# Antibody Fv design against a DUF3775 protein

The target was a DUF3775 domain-containing protein from Rhodobacterales, possibly a single domain of it. Its site comprised several helices and adjoining loops, mixing aromatic side chains with many acidic ones.

Target sequence: MLDISLAKIVRVIALAREYGSDGVSTRRYISELNEDEQSSLVALMWVGRGSYAPDDIEEARRLAVAEHTAPTETYLGGEPQLADMLEDGLDAMEINVADAEDHLRERP

Starting Fv: VH: QVQLVQSGAEVKKPGASVKVSCKASGYIFDYHRIHWVRQAPGQGLEWMGEILPLDDKTNYNEKFNTRVTMTRDTSTSTVYMELSSLRSEDTAVYYCVLIGKFGYDPGSSYWGQGTTVTVSS VL: DIQLTQSPSFLSASVGDRVTITCSASTSIKALEWYQQKPGKAPKLLIYTISKLQSGVPSRFSGSGSGTEFTLTISSLQPEDFATYYCHQFLVKFLTFGQGTKLEIK

Backbone model:
């Protein structure tokens, strides 16, 4: 189970696609997430990259915390395919991105 | 610097058991799985199983499930692979393998030097 | 379980040749490694994450592919390249190897 809302994941994806993974808006948004949300985002990216199976997401999160040495926004910003990997991670976890994108259009 | 150092060669008779050790250094032992891979003479690489030292949980290839036991000693940063009811086809080089700092460093790959186990009557 | 099937199992080639080895996965995968192994030695990582060259590996080695089909290419074969090559896929709990491709001098 991820400790980050789907809405926040989709927001990171949208920012990364619009401004790039290394864009100021993308990095700022990631930096303002709490530690549990940041580690969930890293673990989800690792699942999307193919480094962890979906069933191993908690192990991935534990390692993301234990081996953390750089700011999360810096690490994720250095991945030019961040948006694609996060989407692939959601797909592997069987989370419906289309419903979340509709809700994003309606958000304040 | 990551190192995996294995115990020495073994000669065994059919029906015996063998226990191979793998001493790890240069990384946080508890958080990274150690895999065991063997290679019979002239054959390919065969995955046997893995252990996560943090919680002693194992996952074995079904082929070996009834004969293999993997354990660890966190105080010495050592994993063990024990294979019982040995047969001549178990003659192989046995490797312990660390797939890097999985996640943050997916390109790291560390192999022990190998332990030759010979099973002969 | 993911199965990896390499083709060919044996390849005979001359120094200077371009060689291609293929690896087919039983299901779609996002990451794949290529290993080189010489007799009496542990396997050596060449390519990770499908196409990324490990430090110290000559640029004549390249990897490509997606989905279920992947290739290792050696653009101009050198004497030291005669070895057995394995494709490999890993998840944190599993290692899966292709059966190997032995590359011999013609």
């Amino acid at each position: 189970m991820l400790d980050i809302s789907l809405a926040k994941i989709v927001r990171v994806i949208a920012l990364a696609r619009e401004y790039g993974s290394d864009g100021v808006s993308t990095r700022r948004y990631i930096s303002e997430l709490n530690e549990d949300e940041q580690s969930s985002l890293v673990a989800l990216m690792w699942v999307g990259r193919g480094s962890y199976a979906p069933d191993d997401i908690e192990e991935a999160r534990r390692l993301a915390v234990a081996e953390h040495t750089a700011p999360t926004e810096t690490y994720l910003g250095g991945e030019p395919q961040l948006a694609d990997m996060l989407e692939d991670g959601l797909d592997a976890m069987e989370i419906n991105v289309a419903d979340a994108e509709d809700h994003l259009r309606e958000r304040p | 610097q990551v190192q995996l150092v294995q115990s020495g060669a073994e000669v065994k008779k059919p029906g015996a058991s063998v226990k191979v050790s793998c001493k790890a250094s240069g990384y946080i032992f508890d958080y990274h799985r150690i895999h065991w891979v063997r290679q019979a003479p002239g054959q390919g690489l065969e995955w046997m199983g893995e252990i996560l030292p943090l919680d002693d949980k194992t996952n074995y290839n079904e082929k070996f499930n009834t004969r293999v036991t993997m354990t660890r000693d966190t105080s010495t940063s050592t994993v063990y692979m024990e294979l019982s009811s040995l047969r001549s086809e178990d003659t192989a080089v046995y490797y312990c393998v660390l797939i890097g700092k999985f996640g943050y460093d997916p390109g790291s790959s560390y192999w022990g030097q190998g332990t030759t186990v010979t099973v002969s009557s | 379980d993911i199965q990896l099937t390499q083709s060919p199992s044996f390849l005979s080639a001359s120094v200077g040749d371009r060689v291609t080895i293929t690896c087919s996965a039983s299901t779609s995968i996002k990451a794949l490694e290529w290993y080189q192994q010489k007799p009496g030695k542990a396997p050596k990582l060449l390519i990770y994450t499908i196409s990324k060259l490990q430090s110290g590996v000559p640029s004549r080695f390249s990897g490509s592919g997606s989905g279920t089909e992947f290739t290792l290419t050696i653009s101009s074969l050198q004497p030291e390249d005669f070895a057995t090559y394995y494709c490999h896929q890993f998840l944190v709990k599993f290692l899966t190897f292709g059966q190997g491709t032995k590359l011999e001098i013609k």

Binder residues are marked HC (heavy chain) or LC (light chain), and unmarked residues belong to the target. Numbering runs sequentially along each chain. All structures and binding effects here were computed, and none was measured. Each mutant was built on and compared with the reference, the best design up to that point.

## 1. HC Y31M/F102L/Y104H

HC Tyr31 touched Ala66, and HC Phe102 grazed Ser51. HC Tyr104 lay among Val42, Trp46, Ala64, Glu67, His68 and Tyr75, hydrogen-bonding to the Ala64 backbone. The mutant complex was predicted to be about as tight as the reference. HC His104 kept only Trp46, His68 and Tyr75, while HC Met31 added Arg62 and Leu63, so losses and gains may have cancelled.

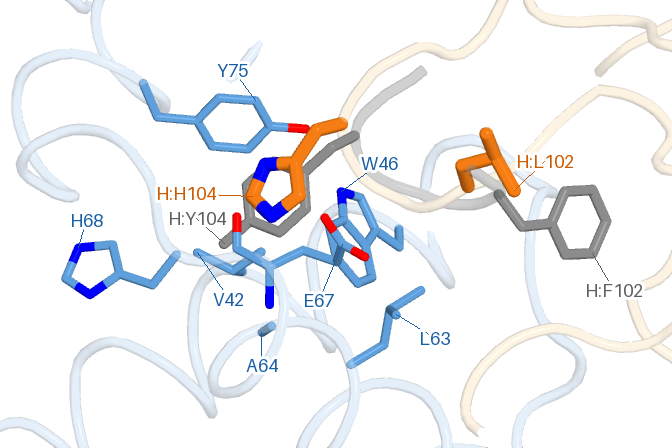
HC Y104H/F102L near Trp46, His68 and Tyr75, with old side chains gray, new ones orange and target residues blue. The close-ups each come from a single predicted structure, whose polar contacts are dashed; the text goes by what most predictions agree on, which may be fewer bonds.

## 2. HC H32G/F102E/P106H

HC His32 contacted Leu63 and hydrogen-bonded to Glu67, HC Phe102 brushed Ser51, and HC Pro106 rested against Arg49. These mutations produced much weaker predicted binding. No reliable pose emerged, leaving the loss of the histidine's hydrogen bond as only one possible cause.

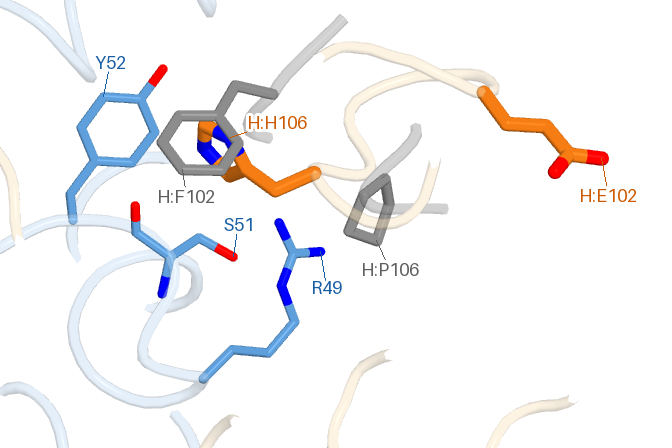
HC F102E/P106H, overlaid on the reference pose, near Arg49, Ser51 and Tyr52.

## 3. HC Y31S/Y104R, LC K30Y

HC Tyr31 touched Ala66, HC Tyr104 occupied the pocket by Trp46, and LC Lys30 formed a salt bridge with Asp88. In silico, affinity declined. The pose was uncertain, but removing both an aromatic anchor and a charge pair was plausibly costly.

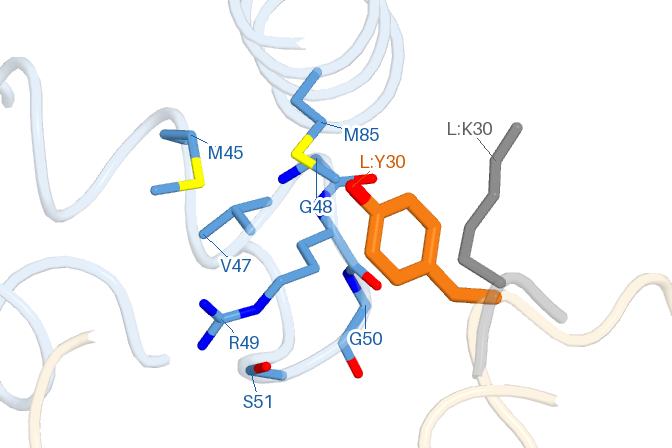
LC K30Y, overlaid on the reference pose, near Val47, Arg49 and Met85.

## 4. HC F102I/G103E

HC Phe102 skimmed Ser51, and the HC Gly103 backbone hydrogen-bonded to Arg49. Modelled with the target, this mutant seemed no different as a binder. Both new residues only grazed Glu67, and the backbone bond disappeared without evident penalty.

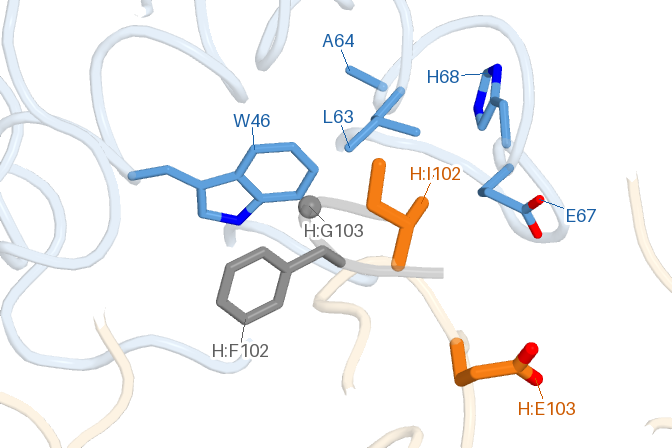
HC G103E/F102I near Trp46, Leu63 and Glu67, with the reference overlaid on the new pose.

## 5. HC Y31L, LC K30R

HC Tyr31 lay against Ala66, and LC Lys30 paired with Asp88. The mutant complex was predicted to be tighter, and it became the reference. HC Leu31 contacted Arg62, while LC Arg30 bridged both Asp84 and Asp88, hydrogen-bonded to Gln81 and touched Arg49 and Met85. Arginine's broad charged group probably suited this acidic patch, although neither mutation was tested alone.

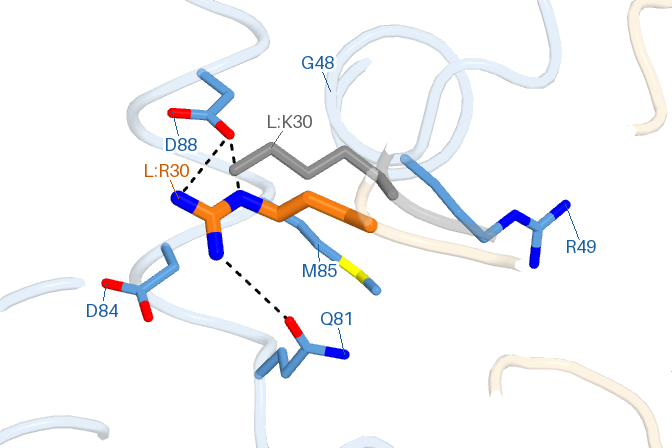
LC K30R near Gln81, Asp84 and Asp88, with the earlier binder overlaid on the new pose.

## 6. HC L52F/Y104D

HC Leu52 had no consistent contact. HC Tyr104 now lay against Val42, His68, Thr69, Ala70, Thr72 and Tyr75. The pair produced far weaker computed binding, with no dependable pose. A small, charged aspartate was probably a poor substitute for a ring in these partly hydrophobic surroundings.

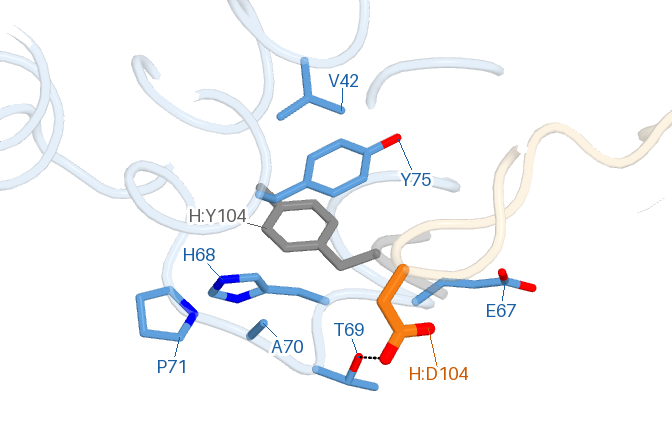
HC Y104D near Val42, His68 and Tyr75.

## 7. HC L52R/G103R

HC Leu52 lacked a steady partner, and HC Gly103 lightly touched Trp46, Leu63 and Glu67. Modelled affinity fell below the reference. HC Arg52 formed salt bridges with Asp56 and Glu59, and HC Arg103 with Glu67, but HC Pro106 lost Tyr75 and LC Lys93 lost its packing against Asp56. The new charge pairs apparently did not repay the disruption.

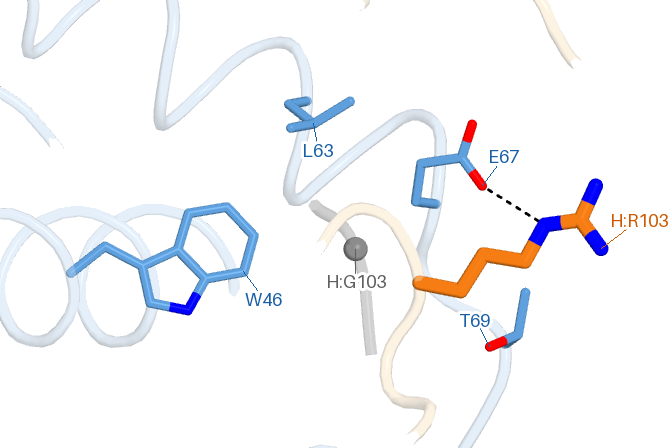
HC G103R near Trp46, Leu63 and Glu67.

## 8. HC K101V, LC K52Y

HC Lys101 leaned on Arg49, while LC Lys52 bound the Gly78 backbone and paired with Glu79. This mutant seemed an equivalent binder in the model. HC Val101 met Trp46 and Tyr52, and LC Tyr52 hydrogen-bonded to Glu79, suggesting an even exchange of contacts.

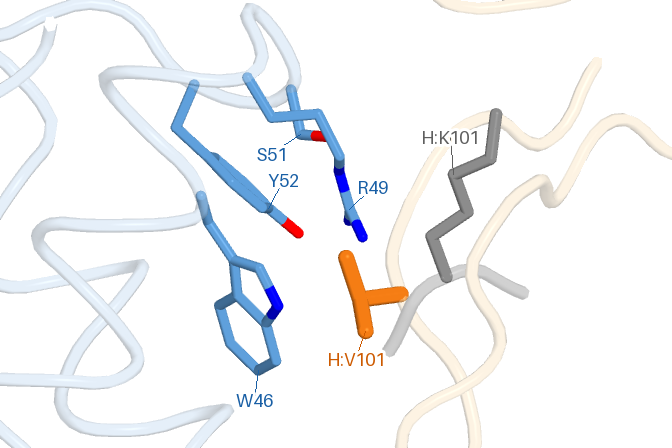
HC K101V near Trp46, Arg49 and Tyr52.

## 9. HC F102W/G103H

HC Phe102 and HC Gly103 both grazed Glu67, the glycine also brushing Trp46 and Leu63. The complex was predicted to be looser. HC His103 contacted Glu67 and HC Trp102 made little contact, while HC Tyr104 lost Val42 and Ala70. The added bulk may have unsettled CDR-H3.

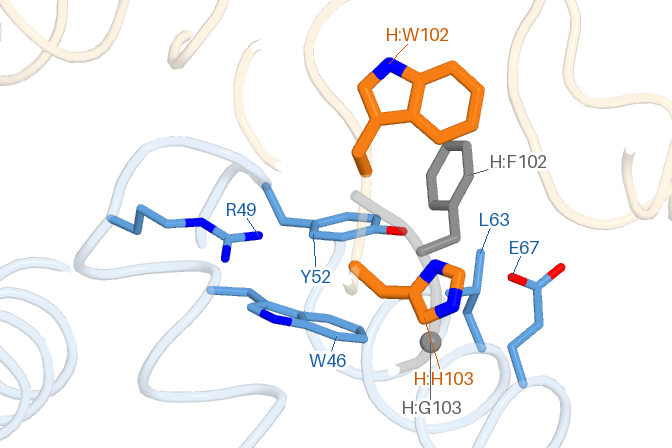
HC F102W/G103H near Trp46, Arg49 and Glu67.

## 10. HC F102P/G103P, LC V92T

HC Phe102 and HC Gly103 made only glancing contacts, whereas LC Val92 touched Tyr52 and shared a backbone hydrogen bond with Ser51. The mutations produced weaker predicted binding. The pose shifted, HC Pro103 settled against Trp46, Tyr52 and Leu63, and LC Thr92 lost both of the valine's interactions. Either that loss or the stiffness of consecutive prolines could have been responsible.

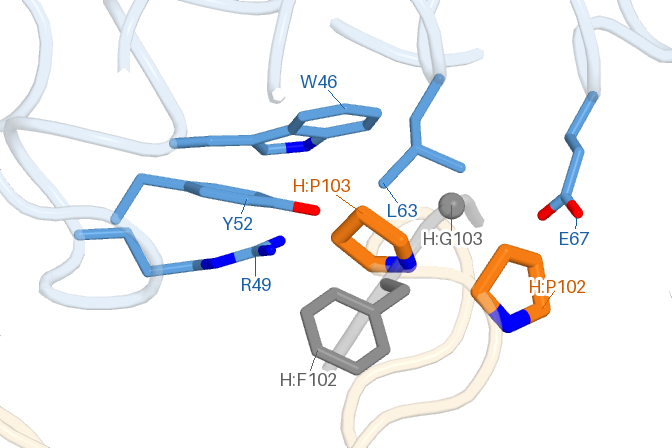
HC G103P/F102P near Trp46, Tyr52 and Leu63, with the reference overlaid on the new pose.

## 11. HC R33K/F102S

HC Arg33 formed a salt bridge with Glu59, and HC Phe102 skimmed Glu67. Computed affinity improved greatly, making this mutant the reference. Neither new side chain made firm contact, but the pose shifted: the HC Gly103 backbone hydrogen-bonded to Trp46 and Arg49, and HC Tyr104 regained Trp46. Shedding a bulky, little-used ring may have let the loop settle, though the two mutations' effects could not be separated.

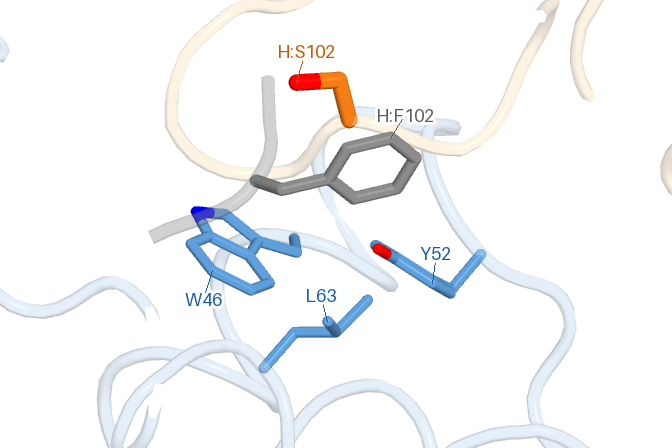
HC F102S near Trp46, Tyr52 and Leu63.

## 12. HC H32Q/G103P/P106E

HC His32 contacted Leu63 and hydrogen-bonded to Glu67, the HC Gly103 backbone bound Trp46 and Arg49, and HC Pro106 touched Arg49. The modelled mutant seemed a much weaker binder. HC Glu106 gained a salt bridge with Arg49, but HC Gln32 lost the Glu67 bond and HC Pro103, lacking a backbone NH, lost the Trp46 bond. Those losses probably dominated.

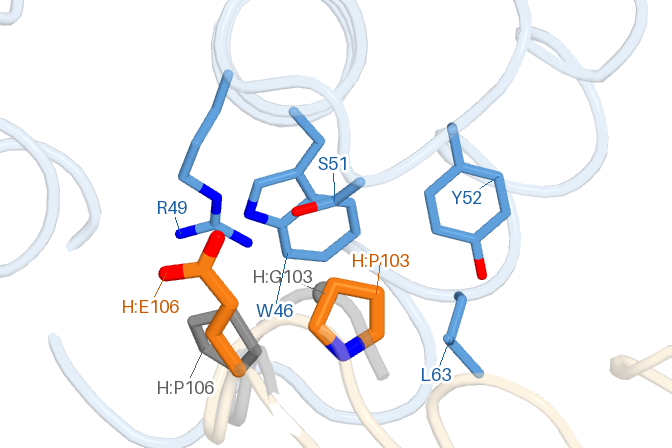
HC G103P/P106E near Trp46, Arg49 and Tyr52.

## 13. HC H32R/Y104W

HC His32 was hydrogen-bonded to Glu67, and HC Tyr104, back in the Trp46 pocket, to the Ala64 backbone. The complex was expected to be looser than the reference. HC Trp104 kept the same neighbors but bonded to the Leu63 backbone instead, and HC Arg32 touched only Leu63. Losing the Glu67 bond was again a plausible cause.

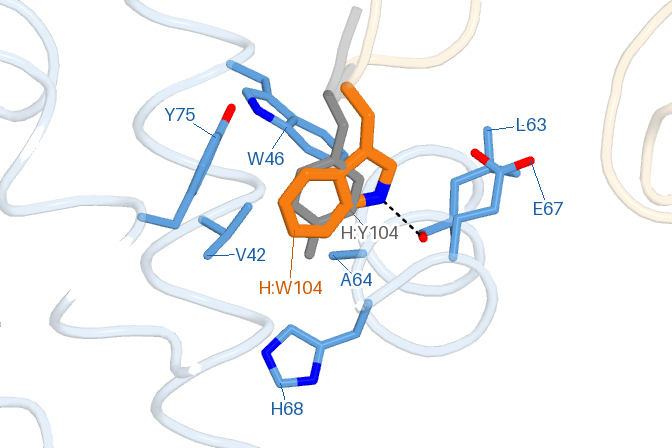
HC Y104W near Trp46, Ala64, His68 and Tyr75.

## 14. HC L54Y/P106E, LC L91W

HC Leu54 contacted Arg62, HC Pro106 touched Arg49, and LC Leu91 lay against Gly50, Tyr52 and Ala53. The mutations produced tighter predicted binding and gave a new reference. HC Tyr54 kept Arg62, HC Glu106 paired with Arg49, and LC Trp91 extended its reach to Val47, Pro54 and Ala92. Elsewhere, HC Lys33 paired with Asp56 and LC Arg30 with Asp91. Wider hydrophobic coverage and complementary charges likely both helped.

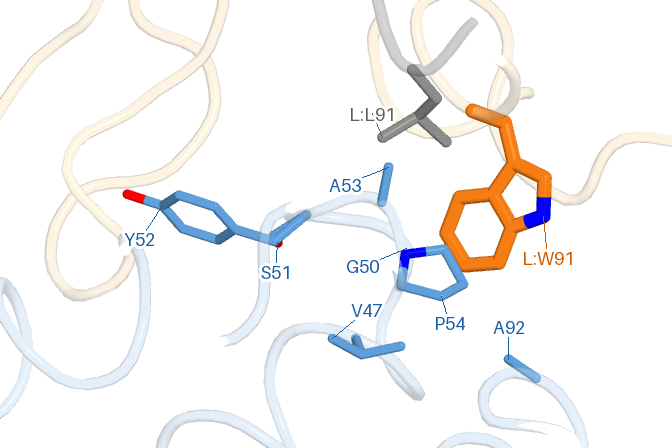
LC L91W near Val47, Tyr52, Pro54 and Ala92.

## 15. HC Y54D, LC F90D

HC Tyr54 lay against Arg62, and LC Phe90 against Ser51 and Tyr52. In silico, affinity dropped sharply. HC Asp54 scarcely reached Arg62, and LC Asp90 sat close to Asp56. Lost aromatic packing and repulsion between like charges offered a likely explanation.

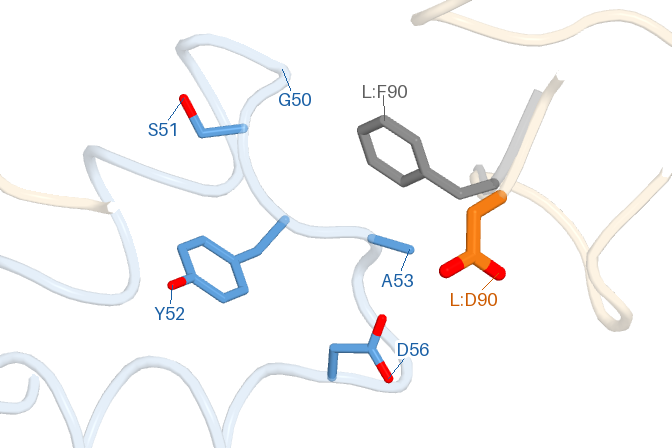
LC F90D near Ser51, Tyr52 and Asp56.

## 16. HC I28K, LC R30S/K52F

HC Ile28 contacted Ala66 and Glu67, LC Arg30 engaged Asp88, Asp91 and Ala92, and LC Lys52 sat near the like-charged Arg49. This mutant seemed a weaker binder in the model. HC Lys28 hydrogen-bonded to the Ala66 backbone, LC Ser30 merely brushed Gly50, and LC Phe52 found no stable partner. Losing the arginine's network probably outweighed any relief of repulsion.

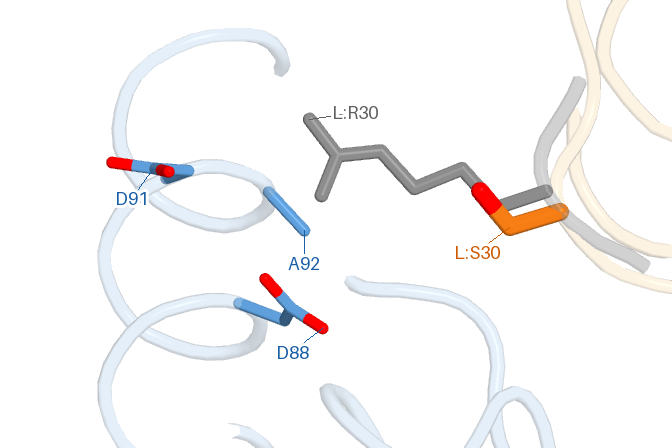
LC R30S near Asp88, Asp91 and Ala92.

## 17. HC K33M/G103L

HC Lys33 paired with Asp56 and touched Glu59, and the HC Gly103 backbone bound Arg49. The complex was predicted to be far looser. HC Leu103 kept that bond and added contacts with Trp46, Tyr52, Leu63 and Tyr75, while HC Met33 lost the salt bridge. The missing charge or strain in the loop could have accounted for the decline.

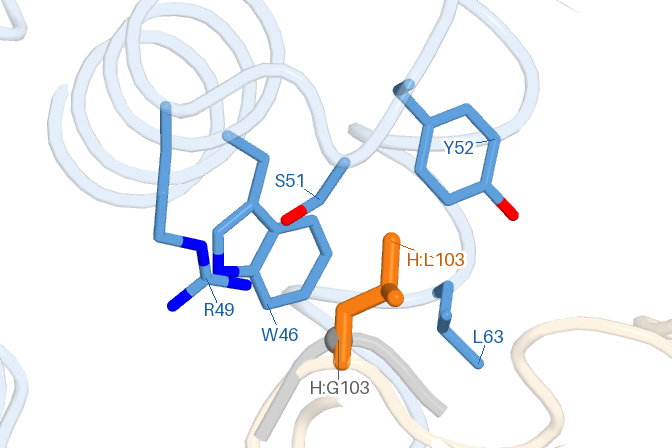
HC G103L near Trp46, Arg49, Tyr52 and Leu63.

## The final design and what the target wants

Mutant 14 was the best overall, carrying HC Y31L/R33K/L54Y/F102S/P106E and LC K30R/L91W. It had a confidently modelled interface and was predicted to bind far better than the starting Fv.

Final Fv: VH: QVQLVQSGAEVKKPGASVKVSCKASGYIFDLHKIHWVRQAPGQGLEWMGEILPYDDKTNYNEKFNTRVTMTRDTSTSTVYMELSSLRSEDTAVYYCVLIGKSGYDEGSSYWGQGTTVTVSS VL: DIQLTQSPSFLSASVGDRVTITCSASTSIRALEWYQQKPGKAPKLLIYTISKLQSGVPSRFSGSGSGTEFTLTISSLQPEDFATYYCHQFWVKFLTFGQGTKLEIK

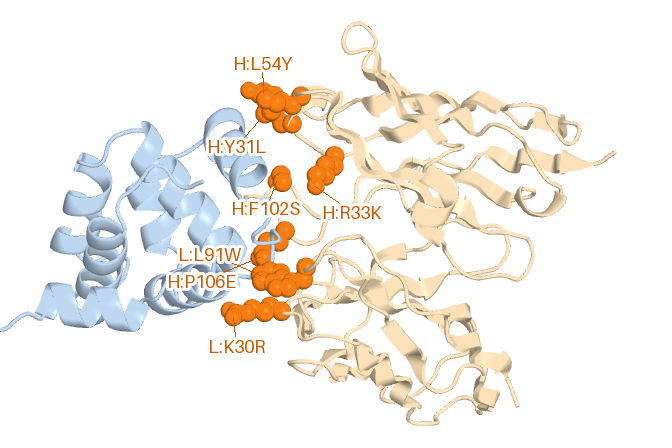
The final complex, with the target pale blue, the binder pale orange and side chains changed from the start as orange spheres.

Because mutations always came in groups, preferences at single positions remained inferences. The predictions favored aromatic side chains at the main packing sites: HC Tyr104 in the Trp46/His68/Tyr75 pocket, where histidine was also tolerated, LC Phe90 and LC Trp91 over the Gly50–Pro54 loop, and HC Tyr54 against Arg62. They also favored matched charges, with LC Arg30 at the acidic patch around Asp88, HC Lys33 by Asp56 and HC Glu106 by Arg49. HC His32 appeared worth keeping for its bond to Glu67, alongside HC Leu31 against Arg62 and Leu63.

Within CDR-H3, the predictions favored small residues, HC Ser102 and HC Gly103; no mutant that replaced this glycine improved, even when it added contacts. They argued against charged residues at HC 104, an acid at LC 90 beside Asp56, and removing the positive charge at LC 30 or HC 33.